Side-chain substitutions in a minibinder against a DUF1735 domain-containing protein

The starting design is a largely helical minibinder of 82 residues, modelled with its first helix lying against a DUF1735 domain-containing protein. The structures and binding effects described here are all computed, and none has been measured.

The target sequence, which may be one domain of the protein: MKKIVPLIIMAFMLSNCSENDGGIDCALFDPGFPSLYVRLIDQNGDNLIGNGTIDPNEIILLKGLGYRYNPPNEFAVQDSDIRKFDNTIKLYIPNESTFQYIIKLNETDVVTLDISAQRKNIPCDLFYYIPTGILQNNKELQIEEVFTLEFIAEITI

The starting binder: SDQLRLAARSYVKKIKNSKDPKERKKYIKELQQLLKDSLGPELFDVDVDDPKLSDKEILRIFRDRARLKVGNLFYDYDFQNN

Predicted complex (target, then binder):
Amino acid sequence: MKKIVPLIIMAFMLSNCSENDGGIDCALFDPGFPSLYVRLIDQNGDNLIGNGTIDPNEIILLKGLGYRYNPPNEFAVQDSDIRKFDNTIKLYIPNESTFQYIIKLNETDVVTLDISAQRKNIPCDLFYYIPTGILQNNKELQIEEVFTLEFIAEITI
Amino acid sequence: SDQLRLAARSYVKKIKNSKDPKERKKYIKELQQLLKDSLGPELFDVDVDDPKLSDKEILRIFRDRARLKVGNLFYDYDFQNN
């Protein structure tokens, strides 16, 4: 009897708190998080994975949080902007303002990337890191936000 | 998956950038078909031509129903700045 009454009151209190949180229901908030992709290109801008020069199955991450090969998009979207992500490498973004990736592409080619990111606070006590700069052997690379929170940079090998 | 997310985000960009209501509705129908093919037709059998539903409301319905199957397909940010 006494335990049932406290449980009902607690459930009511939690429900009220959820409904009154400043116009954002944090139980329903799904903000999305940034993604960073790199295109490996030659001097002519040709994709080195796409032309067979680099085998994505031979890529080894020597340093960094993690990566994933992004194959050509299987959905038939006629949009040149989505094609920028075909045959790219997704680099996971740690919760750090500076971090390094060292990527062995094959027997001879190793790429070192020094990446800067900025923390962004968002509602519901969440945050993420936005990539702001990439250096390849001290050369500054351009970062493009192709779609909201979908970032790409081109790495010349 | 990243591929479905990127495809859906491509359509969201096209929809946001379309000034012609007929062109915008075409992209909404293409997005609807993508979601039907990828996540199942029953969840996305929405009458996108219903005059009582705005394009923004239709996209929110797509977001909410897609979340029943996969996370991170549509971001809340995509719909707050319209």

Near the beginning of helix 1, binder D2 and R5 form salt bridges with the target, D2 to R68 and K90 and R5 to E150. Binder Q3 hydrogen-bonds to the target loop spanning P71 to E74, and the helix continues past target F75, I82, F85 and F147. Later in the binder chain, R67, Y75 and D76 meet the target loop around D30. Each mutant is compared with its parent, the best design up to that point.

The first mutant, Q3N, shortens a helix 1 glutamine that hydrogen-bonds to the backbone of target P71, P72 and E74. Predicted binding is essentially unchanged, and the parent stays. In a shifted pose, N3 keeps the bonds to P71 and P72 and reaches the side chains of target N70 and E74, while binder K14 loses its bond to target Q78. The gains and losses may roughly cancel.

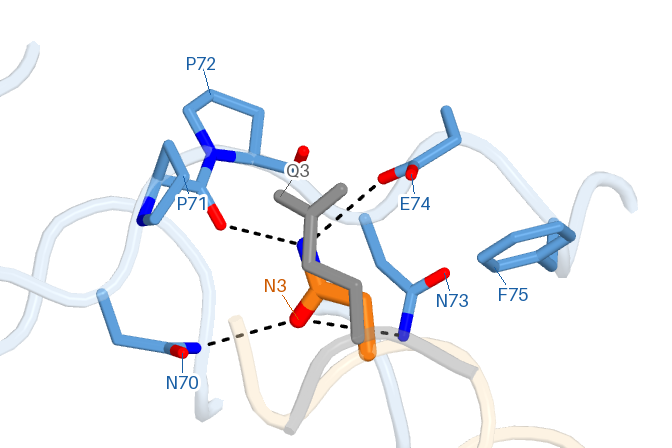
Q3N beside target N70 to F75, with the old side chain in gray, the new one in orange and target residues in blue. Only one of the repeated predictions is pictured each time, with dashes for its possible hydrogen bonds; the text follows the consensus of the predictions, so the two can differ.

S38W replaces a helix 2 serine that only grazes target F75. This mutant ranks worse. The tryptophan does rest against F75, but the pose moves, so making room for the ring may cost more than the contact returns.

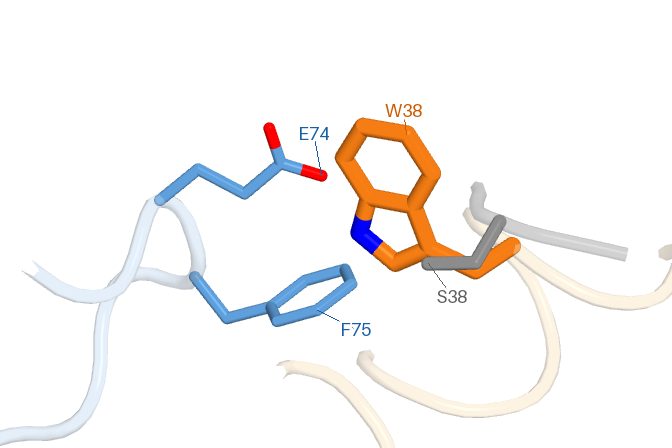
S38W with target E74 and F75.

A7T and S10M enlarge two helix 1 residues, an alanine against target F75 and a serine against target F147. The pair outperforms the parent in silico, and both substitutions are carried forward. T7 keeps F75 and adds a hydrogen bond to target N73, while M10 lies among target V77, D79, I82 and F147. The pose shifts, and binder Q3 and L6 give up some contacts. Methionine plausibly fills a mostly nonpolar space that serine cannot, but either substitution could account for the gain.

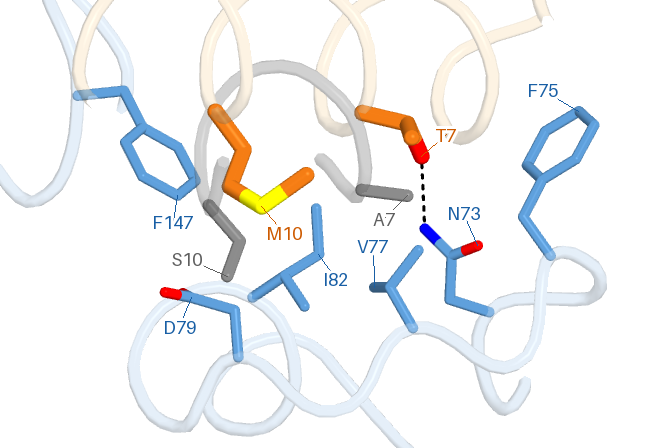
A7T and S10M among target N73, F75, V77, D79, I82 and F147.

L73K and D76N alter a binder loop. In the current parent, L73 brushes target D30 and D76 has no lasting contact. Predicted binding is reduced. Neither new residue engages the target, and as the pose shifts, binder D2 loses its hydrogen bond to target Y37. The cost may therefore be indirect.

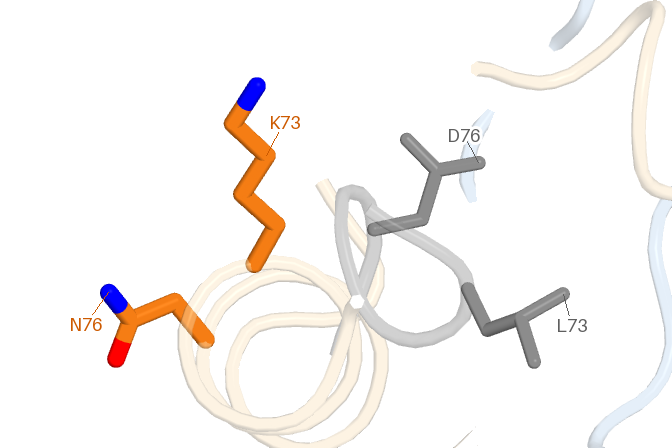
L73K and D76N, with the old binder laid onto the new pose and no target residue near enough to draw.

E57Q in helix 3 and N82M at the binder's C terminus change residues that make no regular contact with the target. The mutant ranks about the same and is set aside. Both positions remain unengaged. The pose shifts and binder N72 picks up a hydrogen bond to the backbone of target D30, with no evident net benefit.

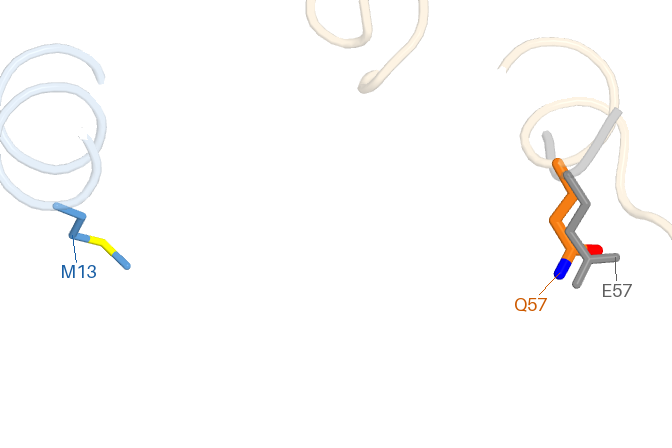
E57Q with target M13.

D2N removes the charge from the helix 1 aspartate that pairs with target R68 and K90 and hydrogen-bonds to target Y37. The result is a poorer predicted binder. N2 holds only a hydrogen bond to K90. Because asparagine is nearly the same size as aspartate, the loss suggests that this basic patch needs a negative partner.

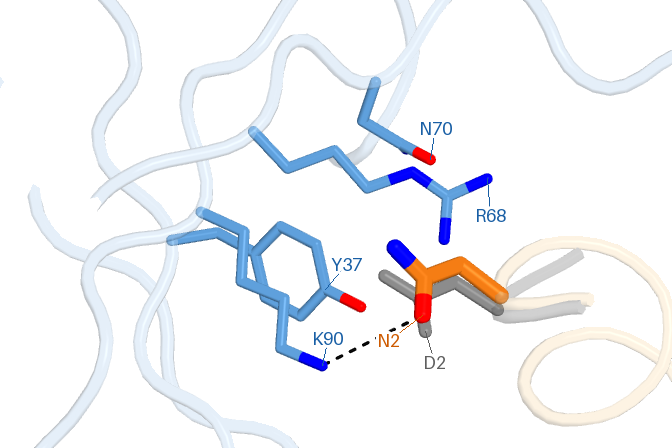
D2N with target Y37, R68, N70 and K90.

N82S places a serine at the binder's terminus, where asparagine has no persistent target contact. Predicted binding is effectively unchanged, so the parent is retained. Serine finds no partner either, and the position appears tolerant.

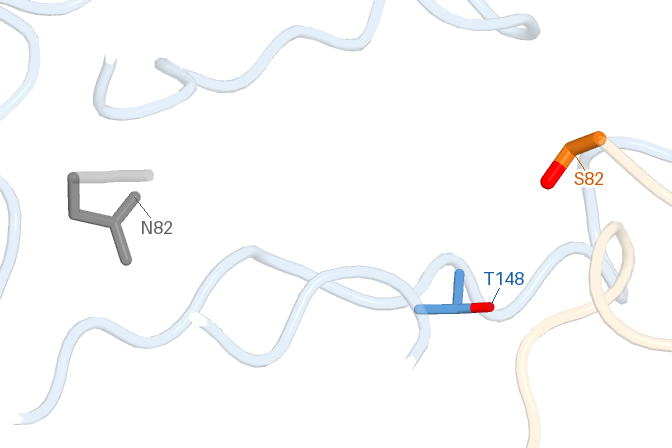
N82S near target T148, with the old binder laid onto the new pose.

L4N puts a polar amide in place of a helix 1 leucine that lightly touches target F75. The mutant underperforms by a wide margin in silico. It cannot be placed reliably on the target, so its contacts are unknown. So light a touch hardly explains the drop, and leucine may also support the binder's own helix, which asparagine tends to destabilize.

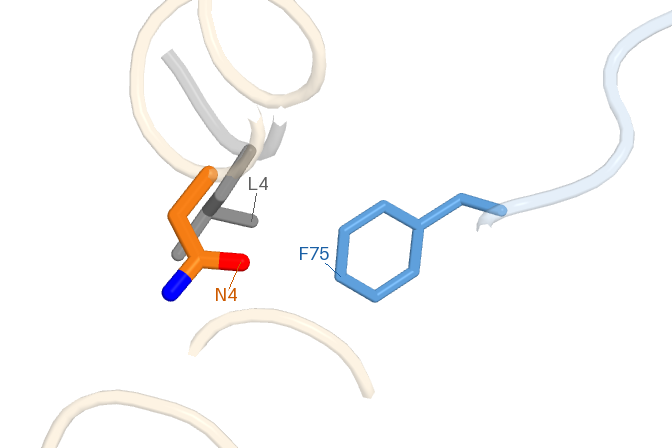
L4N with target F75.

D2E lengthens the aspartate held by target Y37, R68 and K90, while R9F replaces a helix 1 arginine that lies on target F147 and pairs with target E150. Together they rank far worse. E2 retains Y37 and K90 but loses R68, and F9 touches F147 and E150 without a salt bridge. The pose shifts, and binder R5 loses its bond to target S35. Lost charge pairing is a likely cause, though the two effects cannot be separated.

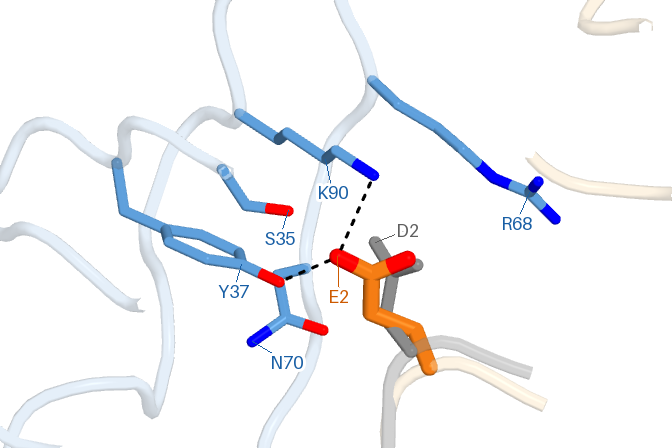
D2E with target S35, Y37, R68, N70 and K90.

Q3H and R9N change the glutamine bonded to the backbone of target P71, P72 and E74, and the arginine paired with target E150. Predicted binding is improved, and this mutant becomes the parent. In an adjusted pose, H3 hydrogen-bonds to the side chains of target N70 and E74 and the backbone of P71 and E74, while fitting against N73 and F75. N9 stays on target F147 and hydrogen-bonds to E150. Histidine's flat, polar ring may suit the loop, though its share of the gain is not isolated.

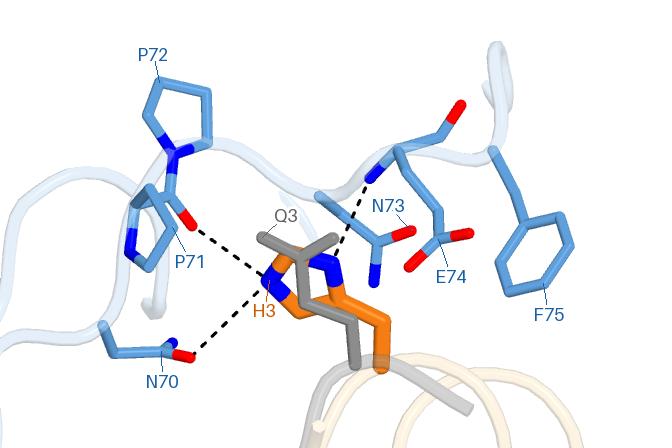
Q3H against target N70 to F75.

L6F enlarges a helix 1 leucine seated against target F85 and E150, and Y75S trims a binder loop tyrosine lying on target G32, T148 and L149. This is a much poorer predicted binder. F6 adds contact with target Y37, but S75 scarcely reaches G32 and T148. Binder R5 loses its bonds to target S35 and Y37, and H3 its bond to the target E74 backbone. Both crowding by the new ring and loss of the tyrosine's packing could contribute.

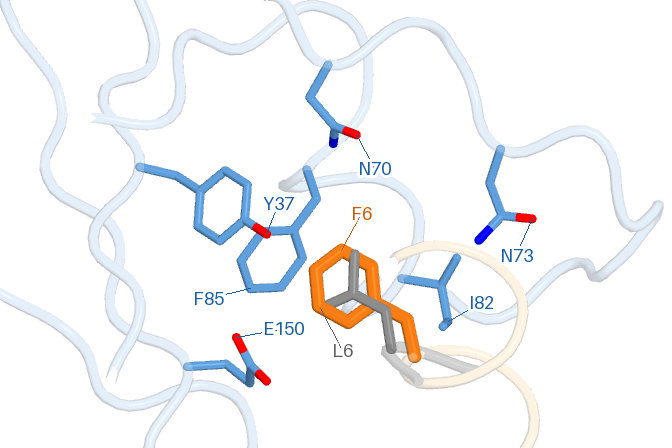
L6F among target Y37, N70, N73, I82, F85 and E150.

L6H and G71S replace that same leucine beside target F85 and a binder loop glycine that skims target D30. Predicted binding is sharply reduced. No trustworthy bound arrangement emerges. A polar ring may fit poorly in the leucine's site, or the loop may need glycine's flexibility, but there are no reliable contacts to decide between them.

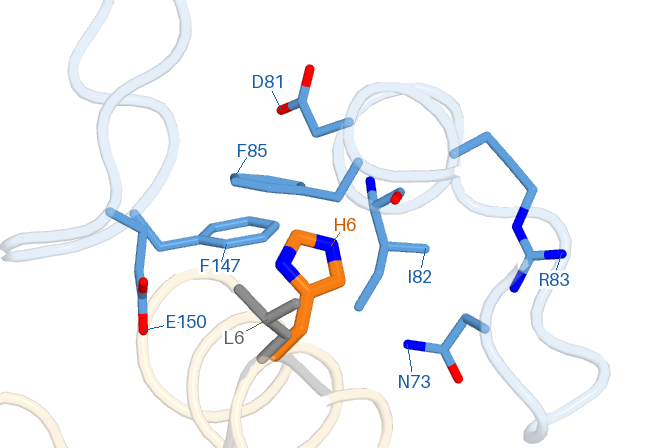
L6H laid onto the parent's pose, near target N73, I82, F85, F147 and E150.

Q80T changes a helix 4 glutamine with no sustained target contact. The mutant ranks better and is carried forward. T80 also stays off the target. Elsewhere, binder R67 regains a salt bridge with target D30, and R5 loses its bond to target S35. An indirect effect is possible, but the contacts give no clear explanation.

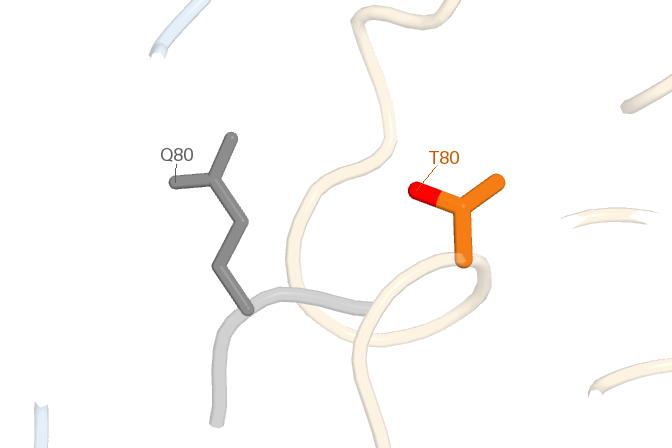
Q80T, with the old binder laid onto the new pose and no target residue within drawing range.

T7H replaces the helix 1 threonine that hydrogen-bonds to target N73 and, in this parent, touches target I82. It underperforms badly in silico. H7 contacts target F75, V77 and I82 but lacks the N73 bond, and binder H3 loses its bond to the target E74 backbone while gaining one to N73. The extra packing apparently cannot offset the disturbed hydrogen bonding along this loop.

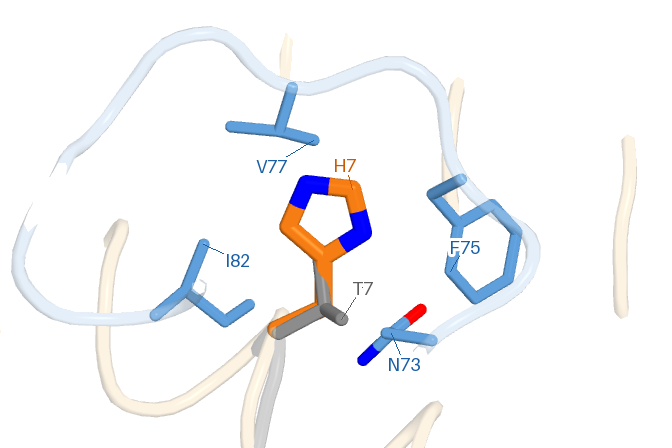
T7H with target N73, F75, V77 and I82.

L6F now appears alone, again replacing the leucine against target F85 and E150. The mutant ranks worse. F6 adds target I82 and the pose shifts, giving binder K13 and K14 new contacts. However, binder D2 loses its bonds to target Y37 and K90, and H3 its bond to the target E74 backbone. The ring seems to push the helix off its polar anchors. The larger drop with Y75S hints that the tyrosine matters too, although the parents differ.

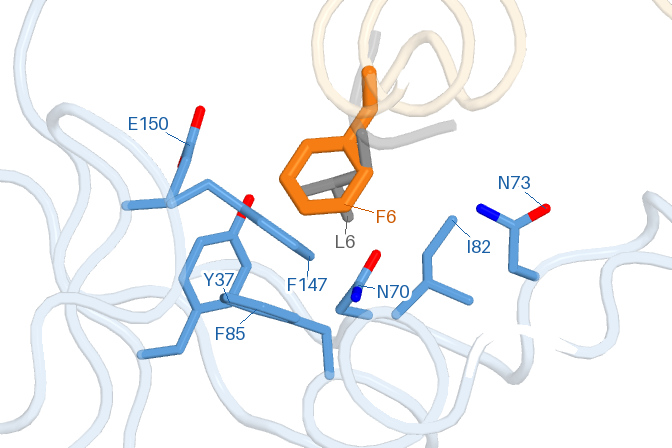
L6F with target Y37, I82, F85, F147 and E150 among its neighbours.

H3Q and M10S restore two starting residues, replacing the histidine on the target N70 to F75 stretch and the methionine among target V77, D79, I82 and F147. Predicted binding is greatly reduced. Q3 bonds to the loop backbone but misses the N70 and E74 side chains, S10 reaches only I82 and F147, and binder D2 loses target Y37. This supports the value of H3 and M10 together without dividing the credit.

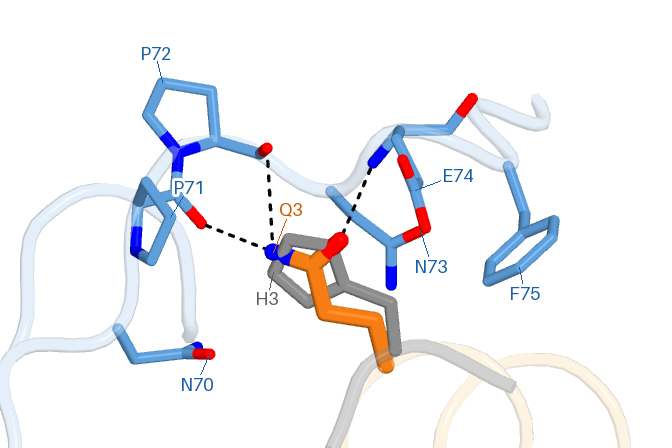
H3Q beside target N70 to F75.

T7Y and R67N replace the threonine bonded to target N73 and the helix 3 arginine paired with target D30. The mutant ranks far below the parent. Y7 lies against target N73, V77 and I82 and hydrogen-bonds to R83, while N67 loses touch with the target. Binder D2 and H3 lose bonds to target Y37 and E74, respectively. Bulk at position 7 and the missing salt bridge are both plausible causes.

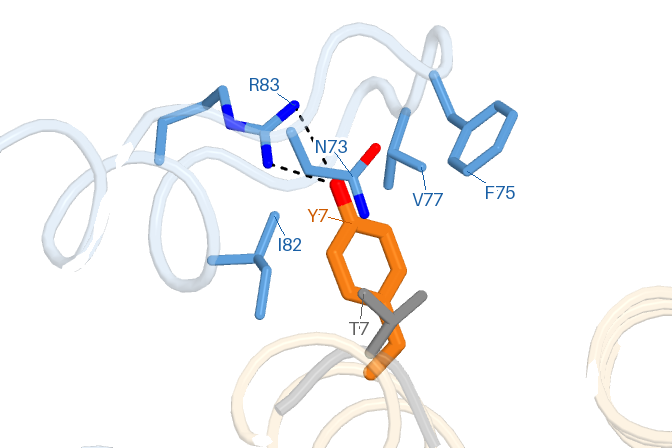
T7Y with target N73, F75, V77, I82 and R83.

T7V removes the hydroxyl that bonds to target N73, and N72Y replaces a binder loop asparagine bonded to the backbone of target D30. The pair underperforms in silico. V7 sits against target F75, V77 and I82, and Y72 against target P31 and G32. Both hydrogen bonds are gone, as is binder H3's bond to the target E74 backbone. Trading polar bonds for packing seems unfavorable here, though neither substitution is tested alone.

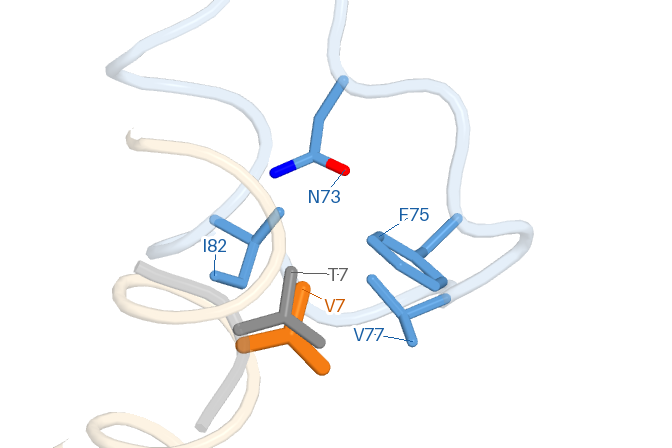
T7V with target N73, F75, V77 and I82.

T80L puts leucine at the helix 4 position where threonine has no stable target contact. The mutant is a better predicted binder and is kept. L80 does not engage the target either, and binder N9 loses its contacts with target F147 and E150, so the interface does not explain the gain. Leucine favors helices more than threonine does, but so does the glutamine that threonine outranks, which leaves the reason open.

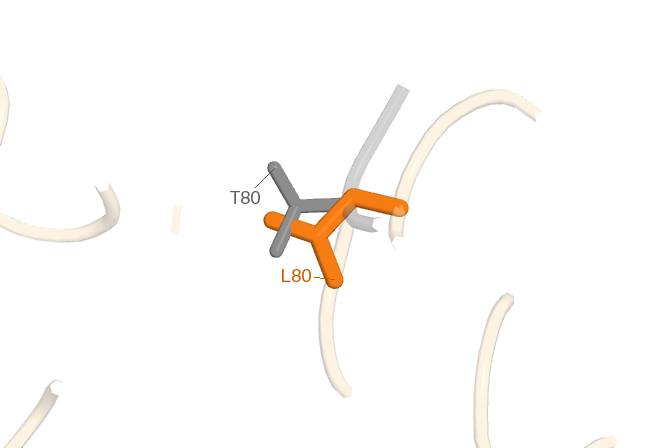
T80L, with no target residue close enough to draw.

This mutant is the best design overall and ranks far better than the start. It carries Q3H, A7T, R9N, S10M and Q80L, the last reached by way of threonine, and its interface is predicted with confidence.

The final binder: SDHLRLTANMYVKKIKNSKDPKERKKYIKELQQLLKDSLGPELFDVDVDDPKLSDKEILRIFRDRARLKVGNLFYDYDFLNN

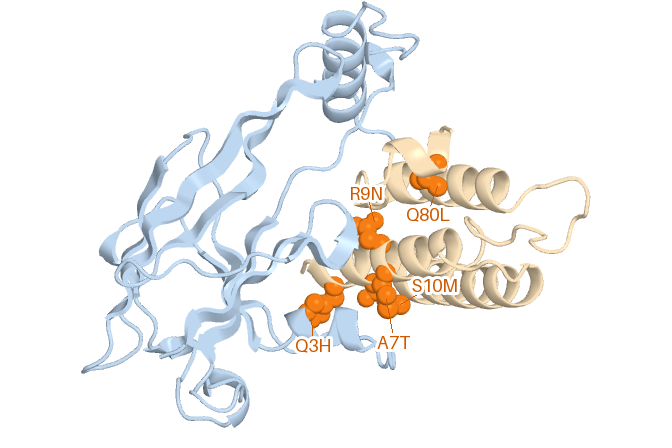
The whole final complex, with the target in pale blue, the binder in pale orange and side chains that differ from the start as orange spheres.

Against this target, the predictions favor an interface carried by helix 1, with polar anchors beside closely fitted nonpolar side chains. Binder position 2 is best served by aspartate facing target Y37, R68 and K90, and position 7 by a small hydrogen-bonding threonine facing target N73. Leucine is preferred at positions 4 and 6. Histidine at 3, on the target N70 to F75 stretch, and methionine at 10, among target V77, I82 and F147, are also favored, though their support comes from paired substitutions. The best design keeps binder R5, K13 and K14 paired with target E150, D81 and D79, and binder R67, N72 and Y75 along target D30 to G32. Away from the interface, leucine at binder position 80 is favored for reasons that remain unclear.

The predictions argue against neutralizing binder position 2, placing asparagine at 4, or introducing rings at 6, 7 or 38. Added packing is a poor trade here when it comes at the expense of the hydrogen bonds and salt bridges at the start of helix 1.